# Sequence changes in a minibinder against an SCP2 domain

The target is an SCP2 sterol-binding domain-containing protein from Acidimicrobiales.

Target sequence: MPEFLSDEWIAALDEAAQADEHLRDLTADVELKVQQKVTGGPSGDVAYGLTISAGTVRVSSGPLQSADVRFQEDHETAAAIASGSLSAQEAFMTGRLRVGGNLQVLVDHTEVIAALHDVFGNVRAETPLTDRGTGA

Starting binder: NRYLEIFEGYVEEYGELVETFDEEESAKKDGDLGLLRILFFRAARRYRRGERDEEELAKIAQLIELVLEPAKFLSQ

This is the structural model for those sequences.
């Protein structure tokens, strides 16, 4: 079971993205790069990225050379969202979760965004921490 | 329009922050990463004064909703 934000966790997302046939079909004509950066954790900063090109969807460790959309939050915020103790909406409105770049690209690909949410949600559901679901 | 209703809900829920938000401080601190948030609070203030460009309000809410979905899966 991969640790949150570890290379193994990132590889699990990458594997799930490549395996989903619906996502491949939806992304045949899509070019989209999304960068995530989590700052100030116990091991320093963690970056990972999502690259969609011509039906290929990949998740990679480290910063992307360039990105259409960028997310940034500190480790405390990322952990609170992951545990459910802070909503992404509240994090955004209070400035703890920041997003920038060419946001029109997201508007142009809403069906892809929804499919990604489903695919990555399955990875979260299949990656139990010790008694994670009972700790809320 | 569902996004207009979502926008109005945001303004109601975050009303105190709408009143206190410092646009210039946000722009200096966050640059490009602060732009959507600035657009929201700027539009929210106009909305509270009765200035309602419904197309603009709906689009801002749509952008926020779209970015929140990937933030959930990218953060966890």
């Amino acid at each position: 079971m991969p640790e949150f934000l570890s290379d193994e966790w990132i590889a699990a997302l990458d594997e799930a993205a490549q395996a989903d046939e619906h996502l491949r079909d939806l992304t045949a004509d899509v070019e989209l790069k999304v960068q995530q950066k989590v700052t100030g954790g116990p091991s320093g900063d963690v970056a990972y990225g999502l690259t969609i090109s011509a039906g290929t969807v990949r998740v990679s460790s480290g910063p992307l050379q360039s990105a259409d959309v960028r997310f940034q939050e500190d480790h405390e915020t990322a952990a609170a969202i992951a545990s459910g103790s802070l909503s992404a909406q509240e994090a955004f409105m209070t400035g703890r979760l920041r997003v920038g770049g060419n946001l029109q690209v997201l508007v142009d690909h809403t069906e892809v965004i929804a499919a990604l949410h489903d695919v990555f949600g399955n990875v979260r559901a299949e990656t139990p921490l010790t008694d994670r679901g009972t700790g809320a | 329009n569902r996004y207009l209703e979502i926008f109005e809900g945001y303004v109601e829920e975050y009303g105190e922050l709408v009143e206190t938000f410092d646009e210039e401080e946000s722009a200096k601190k966050d640059g490009d990463l602060g732009l959507l948030r600035i657009l929201f609070f700027r539009a929210a203030r106009r909305y509270r004064r009765g200035e309602r460009d419904e197309e603009e309000l709906a689009k801002i809410a749509q952008l926020i909703e779209l970015v929140l979905e990937p933030a959930k899966f990218l953060s966890q």

All structures and outcomes here are computed predictions, and none has been measured.

## The binder's tail and middle helices

Problem: What does p.Gln76Arg do at the binder's C-terminus?

Solution: The variant is level with the starting design in silico, so the start remains the running best. Gln76 only grazes target Phe4, Trp9, Ala82 and Arg124, and arginine brushes Ala82 and Ser83. Neither side chain appears to contribute much.

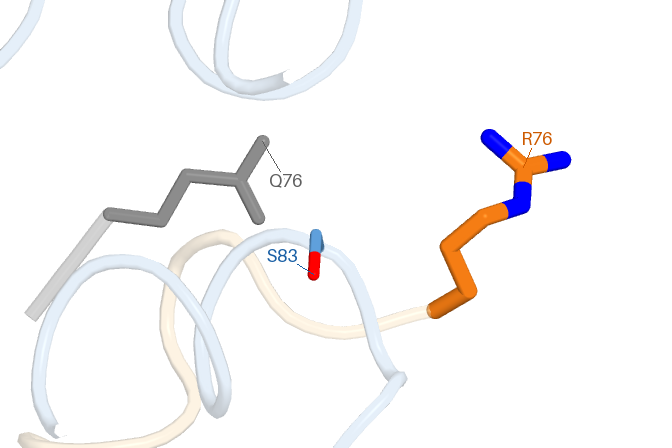
Mutation p.Gln76Arg near target Ser83, with the old binder laid onto the new pose, the old side chain gray, the new one orange and target residues blue. Only one of the repeated predictions is pictured each time, with dashes for its possible hydrogen bonds; some don't hold up in repeat predictions, and the text doesn't count them.

Problem: How does p.Glu25Lys + p.Leu33Tyr + p.Arg48Lys, in helices 2 and 3, compare?

Solution: It outperforms the start in silico and becomes the running best, with all three mutations carried forward. Tyr33 keeps leucine's packing against target Arg70, Gln72, Arg98 and Val99, reaches Gly100 and hydrogen-bonds to Arg70. Binder positions 25 and 48 make no lasting contact before or after. A broad ring plausibly covers this strand surface better, although the mutations are not tested separately.

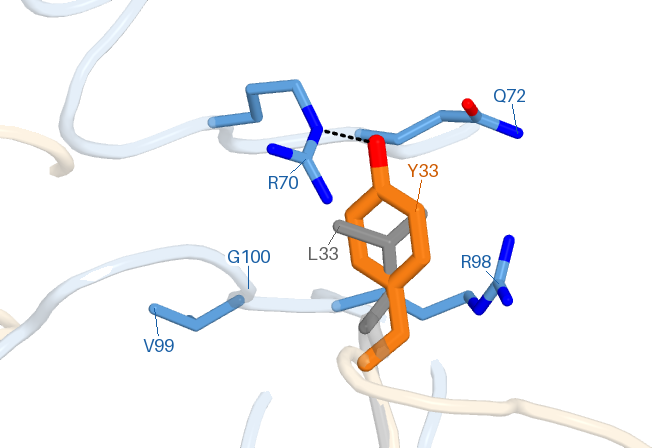
Mutation p.Leu33Tyr beside target Arg70, Gln72, Arg98, Val99 and Gly100.

## Helix 4 and its neighbours

Problem: What follows from p.Phe40Ala + p.Ala71Gly + p.Phe73His, in helices 3 and 4?

Solution: This variant underperforms the running best by a wide margin in silico. Originally, binder Phe40 rests on target Met93, Ala71 on target Phe71, and Phe73 on target Leu116, His117 and Phe120. None of the replacements holds a steady contact, and the pose shifts. Lost nonpolar surface and a helix loosened by glycine could both contribute.

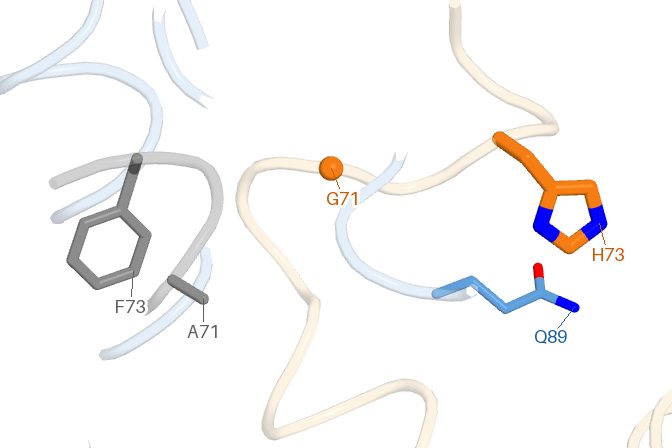
Mutations p.Phe73His and p.Ala71Gly with target Gln89, the old binder laid onto the new pose.

Problem: Does p.Lys72Arg, which keeps a positive charge on helix 4, matter?

Solution: Yes, it underperforms in silico. Lys72 packs against target Ala88, whereas arginine only skims Ala88 and Gln89, and binder Val67 loses target Leu106. Helix 1 gains hydrogen bonds to target Gln89, apparently without compensating. Lysine's slimmer chain may fit this spot better.

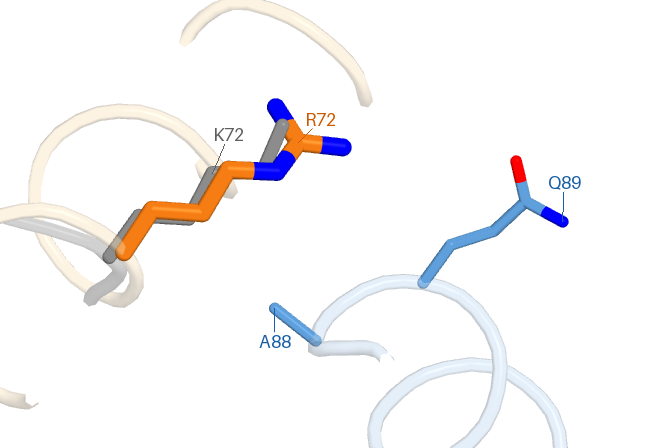
Mutation p.Lys72Arg beside target Ala88 and Gln89.

Problem: What happens with p.Ile64Trp in helix 4?

Solution: In silico, the variant underperforms heavily. Tryptophan keeps isoleucine's contact with target Phe92 and adds Met93, but binder Tyr10 loses Met93, and binder Leu66 and Glu69 lose target Leu106 and Ile113, respectively. The bulky ring probably disturbs the packing around it.

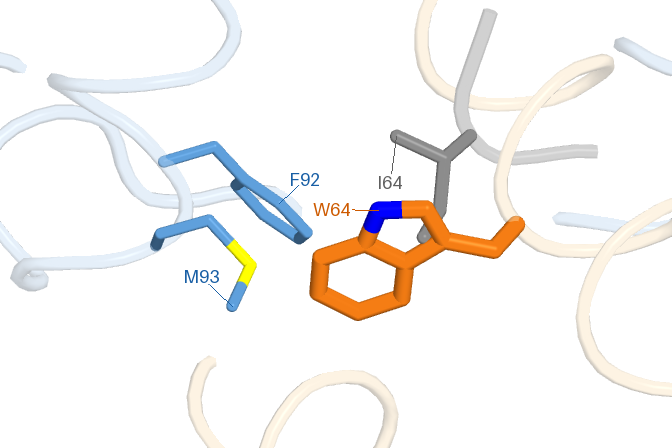
Mutation p.Ile64Trp against target Phe92 and Met93.

Problem: How does p.Leu36Glu + p.Phe73Leu + p.Gln76Ile, spanning helix 3, helix 4 and the tail, fare?

Solution: It greatly underperforms in silico. Glu36 inherits leucine's neighbours, target Phe92 and Leu103, putting a charge against nonpolar side chains. Leu73 retains target His117 and Phe120 but loses Leu116, while Ile76 adds target Ala82 to the existing Arg124 contact. The charge and the lost ring are both plausible causes.

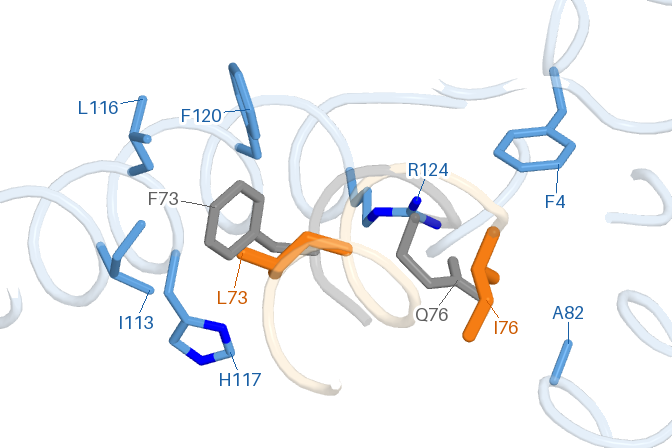
Mutations p.Gln76Ile and p.Phe73Leu with target Ala82, Leu116, His117, Phe120 and Arg124.

Problem: What is the effect of p.Asp30Asn + p.Tyr33Trp + p.Phe73Val, in helices 2, 3 and 4?

Solution: The running best far outperforms this variant in silico. Neutral Asn30 gives up the salt bridge to target Arg98. Trp33 reaches target Phe71 but loses Gly100 and the hydrogen bond to Arg70. Val73, like leucine, misses target Leu116. That recurring loss suggests a preference for phenylalanine, though position 73 never changes alone.

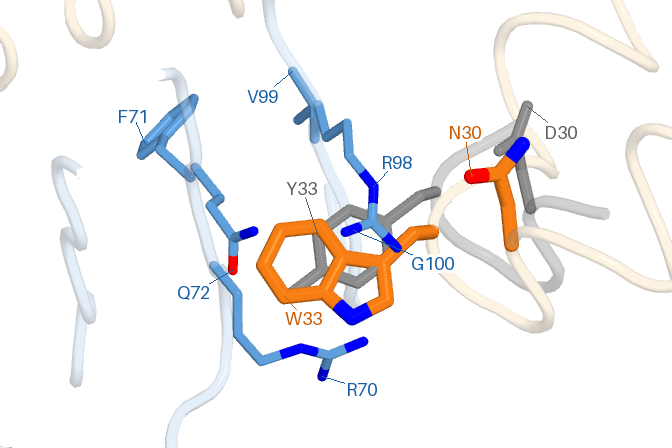
Mutations p.Tyr33Trp and p.Asp30Asn with target Arg70, Phe71, Gln72, Arg98 and Val99.

## Helix 3 against target Phe92 and Met93

Problem: What comes of p.Leu36Lys + p.Phe40Tyr + p.Glu65Ala, in helices 3 and 4?

Solution: The combination underperforms sharply in silico. Lys36 keeps target Leu103 but leaves Phe92 for Gly100 and a hydrogen bond to the Gly101 backbone. Tyr40 keeps target Met93, adds Phe92 and hydrogen-bonds to Gln89, while Ala65 drops a faint Gln89 contact. Binder Tyr33 also loses its hold on target Arg70. The new hydrogen bonds seemingly cannot offset the disrupted packing.

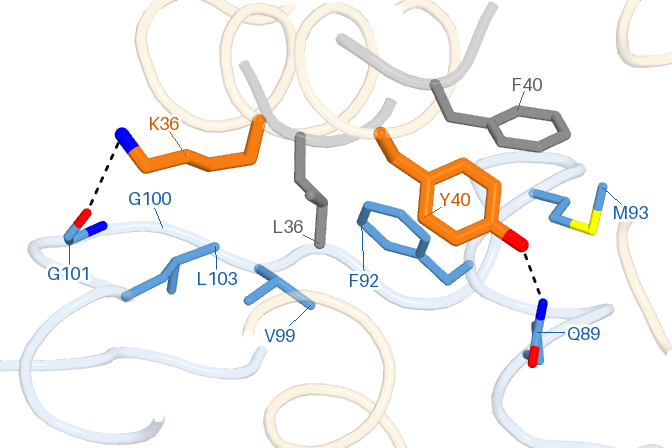
Mutations p.Leu36Lys and p.Phe40Tyr with target Gln89, Phe92, Met93, Gly100, Gly101 and Leu103.

Problem: How does p.Arg37Leu, in helix 3, compare with the running best?

Solution: It underperforms in silico. Arg37 hydrogen-bonds to the backbone of target Phe92 and Met93 and lies against Phe92 and Gly95. Leucine packs against Phe92 and Met93 but cannot make those bonds. Carbonyls exposed at the end of this target helix probably favor a positively charged donor.

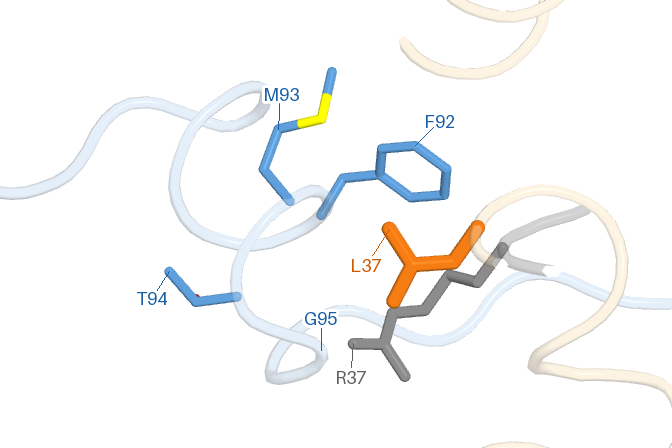
Mutation p.Arg37Leu beside target Phe92, Met93, Thr94 and Gly95.

Problem: What does p.Leu36Gln do by itself in the same helix?

Solution: The variant underperforms the running best in silico. Glutamine still meets target Phe92 and Leu103, but brings a polar amide to an oily patch, and binder Leu66 loses target Leu106 and Ile113. This isolated mutation supports a nonpolar preference at 36, consistent with the glutamate and lysine variants.

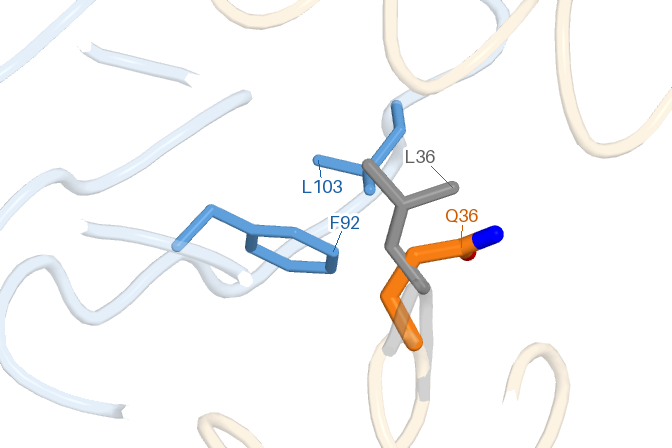
Mutation p.Leu36Gln against target Phe92 and Leu103.

## Helix 1 and the target's strands

Problem: What results from p.Tyr14Ser in helix 1?

Solution: The two designs are comparable in silico, and the running best keeps Tyr14. The ring lies against target Glu90 and Met93, whereas serine hardly reaches Met93. That packing appears dispensable.

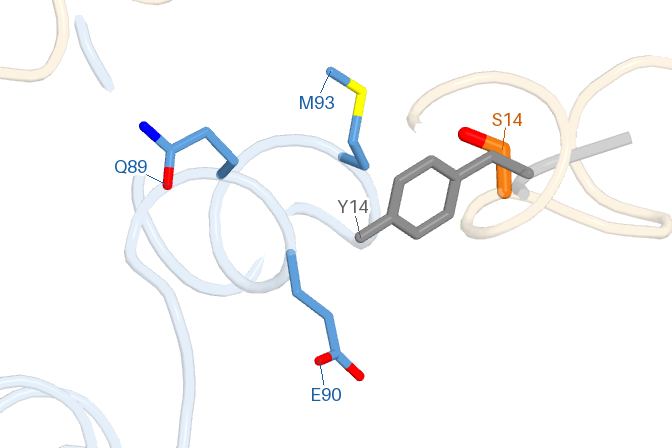
Mutation p.Tyr14Ser near target Gln89, Glu90 and Met93.

Problem: How does p.Pro70Val, within helix 4, fare?

Solution: It outperforms the running best by a wide margin in silico and takes its place. Both residues pack against target Phe71 and Ile113, and small gains and losses elsewhere do not clearly explain the result. Valine restores the backbone NH that proline lacks, so it may steady the helix while staying compact and nonpolar.

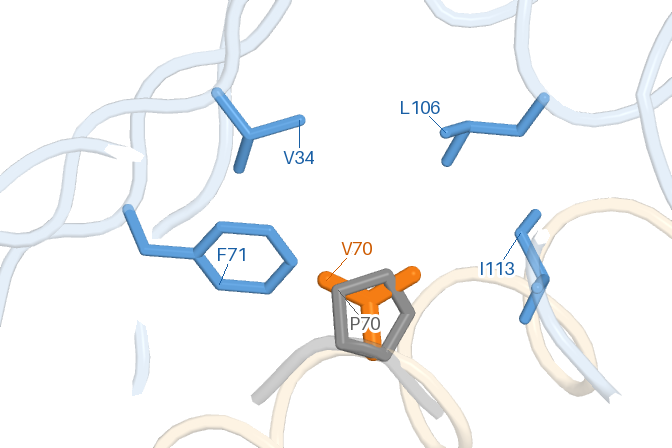
Mutation p.Pro70Val among target Val34, Phe71, Leu106 and Ile113.

Problem: What happens when p.Tyr33Phe removes a hydroxyl from helix 3?

Solution: The variant roughly matches the running best in silico, and Tyr33 stays. Phenylalanine loses the hydrogen bond to target Arg70 but still covers Arg70, Gln72, Arg98 and Val99, and adds Gly100. Ring packing therefore seems to matter more than the hydroxyl.

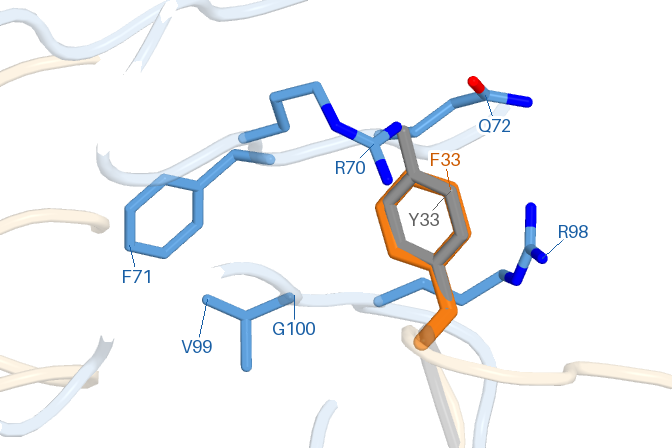
Mutation p.Tyr33Phe over target Arg70, Gln72, Arg98, Val99 and Gly100.

Problem: What follows from p.Tyr33Asp + p.Val67Trp + p.Val70Tyr, in helices 3 and 4?

Solution: In silico, this variant underperforms severely. Asp33 trades the ring's packing for a salt bridge to target Arg70, while binder Asp32 loses its own bridge to Arg70 and its contacts with target Gly100 and Gly101. Trp67 adds target Leu106 to Phe71 and Val99, and Tyr70 adds target Val34 and Leu106 to Phe71 and Ile113. Crowding by these rings, the loss of Tyr33, or both could be responsible.

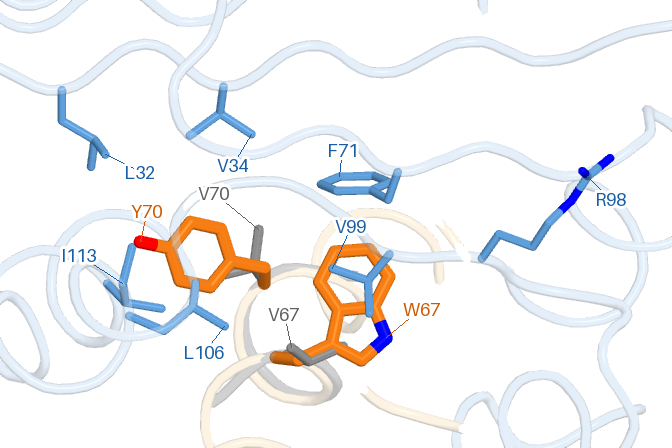
Mutations p.Val67Trp and p.Val70Tyr among target Val34, Phe71, Val99, Leu106 and Ile113.

## The flanks of helices 3 and 4

Problem: What does p.Glu69Ile do on helix 4?

Solution: It performs about as well as the running best in silico and is not carried forward. Both side chains lie against target Ile113 and His117, suggesting that this position accepts either charged or nonpolar chemistry.

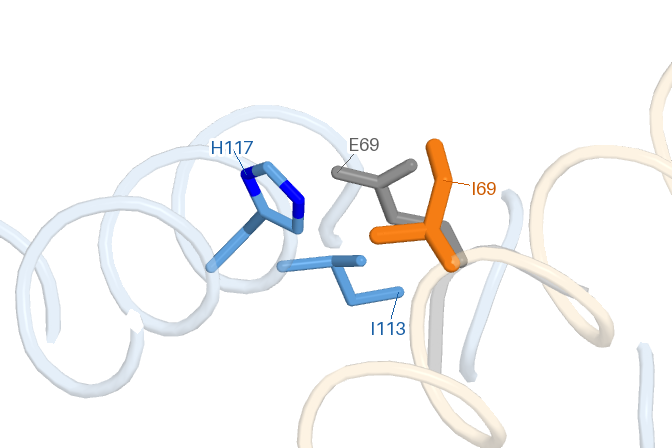
Mutation p.Glu69Ile beside target Ile113 and His117.

Problem: How does p.Tyr14Thr + p.Gln62Met + p.Leu66Glu, in helices 1 and 4, compare?

Solution: This combination underperforms in silico. Thr14 loses the hydrogen bond to target Gln89 and most of tyrosine's packing, while Met62 firms up a faint contact with target Val107. Glu66 keeps target Leu106, Val107 and Thr110 and adds Ile113, placing a charge on a mostly nonpolar surface. Since serine is tolerated at 14, Glu66 is the likelier cause, though it is not isolated.

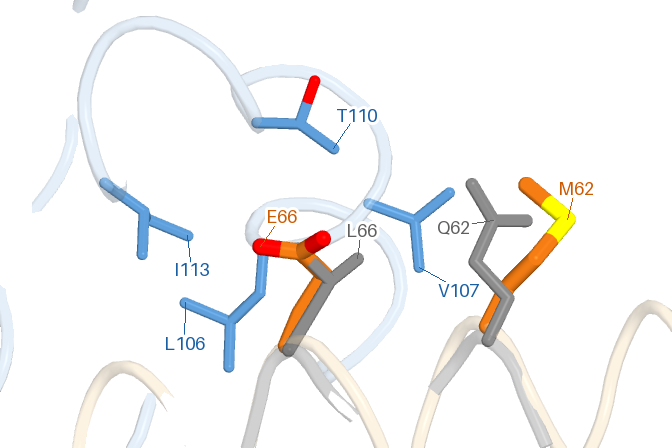
Mutations p.Leu66Glu and p.Gln62Met with target Leu106, Val107, Thr110 and Ile113.

Problem: What is the effect of p.Tyr33His + p.Phe40Met + p.Phe41Gln, all in helix 3?

Solution: The variant underperforms by a large margin in silico. His33 contacts target Arg98, Val99 and Gly100 but loses Arg70 and Gln72. Met40 keeps target Met93, whereas Gln41 loses a light touch on it, and binder Arg37 loses its hydrogen bond to target Phe92. Reduced aromatic coverage may be responsible, but no single mutation can be blamed.

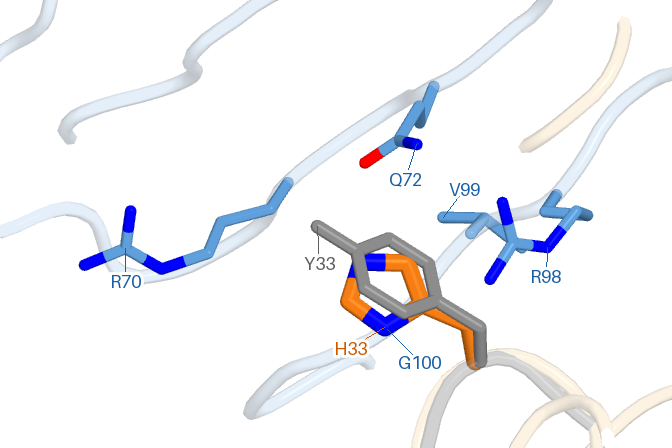
Mutation p.Tyr33His with target Arg70, Gln72, Arg98, Val99 and Gly100.

## What the target wants from a binder

The best design overall carries p.Glu25Lys + p.Leu33Tyr + p.Arg48Lys + p.Pro70Val. It far outperforms the start in silico, and its interface is predicted with confidence.

Final binder: NRYLEIFEGYVEEYGELVETFDEEKSAKKDGDYGLLRILFFRAARRYKRGERDEEELAKIAQLIELVLEVAKFLSQ

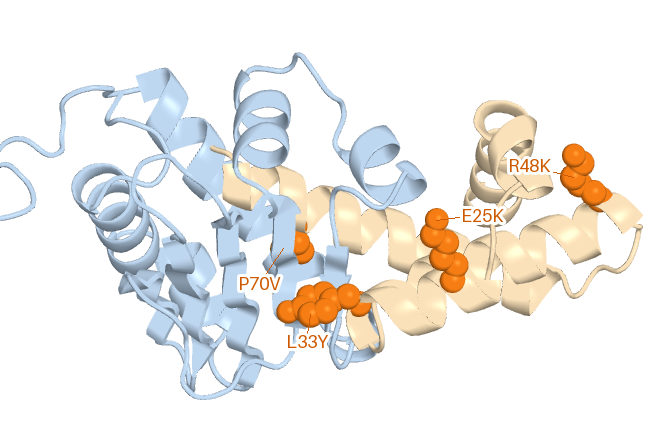
The final complex, with the target pale blue, the binder pale orange and side chains that differ from the start as orange spheres.

The predictions favor a largely nonpolar helix 4, with binder Ile64, Leu66, Val67, Val70 and Ala71 against the target surface formed by Phe71, Phe92, Leu97, Val99, Leu106 and Ile113. Valine over proline at 70 is the clearest single gain. Binder Lys72 is preferred to arginine beside target Ala88, and variants that replace Phe73, which covers target Leu116, His117 and Phe120, all fare poorly, though always alongside other mutations.

On helix 3, the predictions favor tyrosine or phenylalanine at 33 over the target's strands, leucine at 36 against target Phe92 and Leu103, and arginine at 37 to bond with the target backbone. Binder Phe40 on target Met93, and the salt bridges from binder Asp30 and Asp32 to target Arg98 and Arg70, seem worth keeping but are not tested alone.

Binder positions 14, 69 and 76 tolerate the single mutations tried. The predictions argue against polar residues at 36 and tryptophan at 64 and, less certainly, against a charge at 66 or large rings at 67 and 70.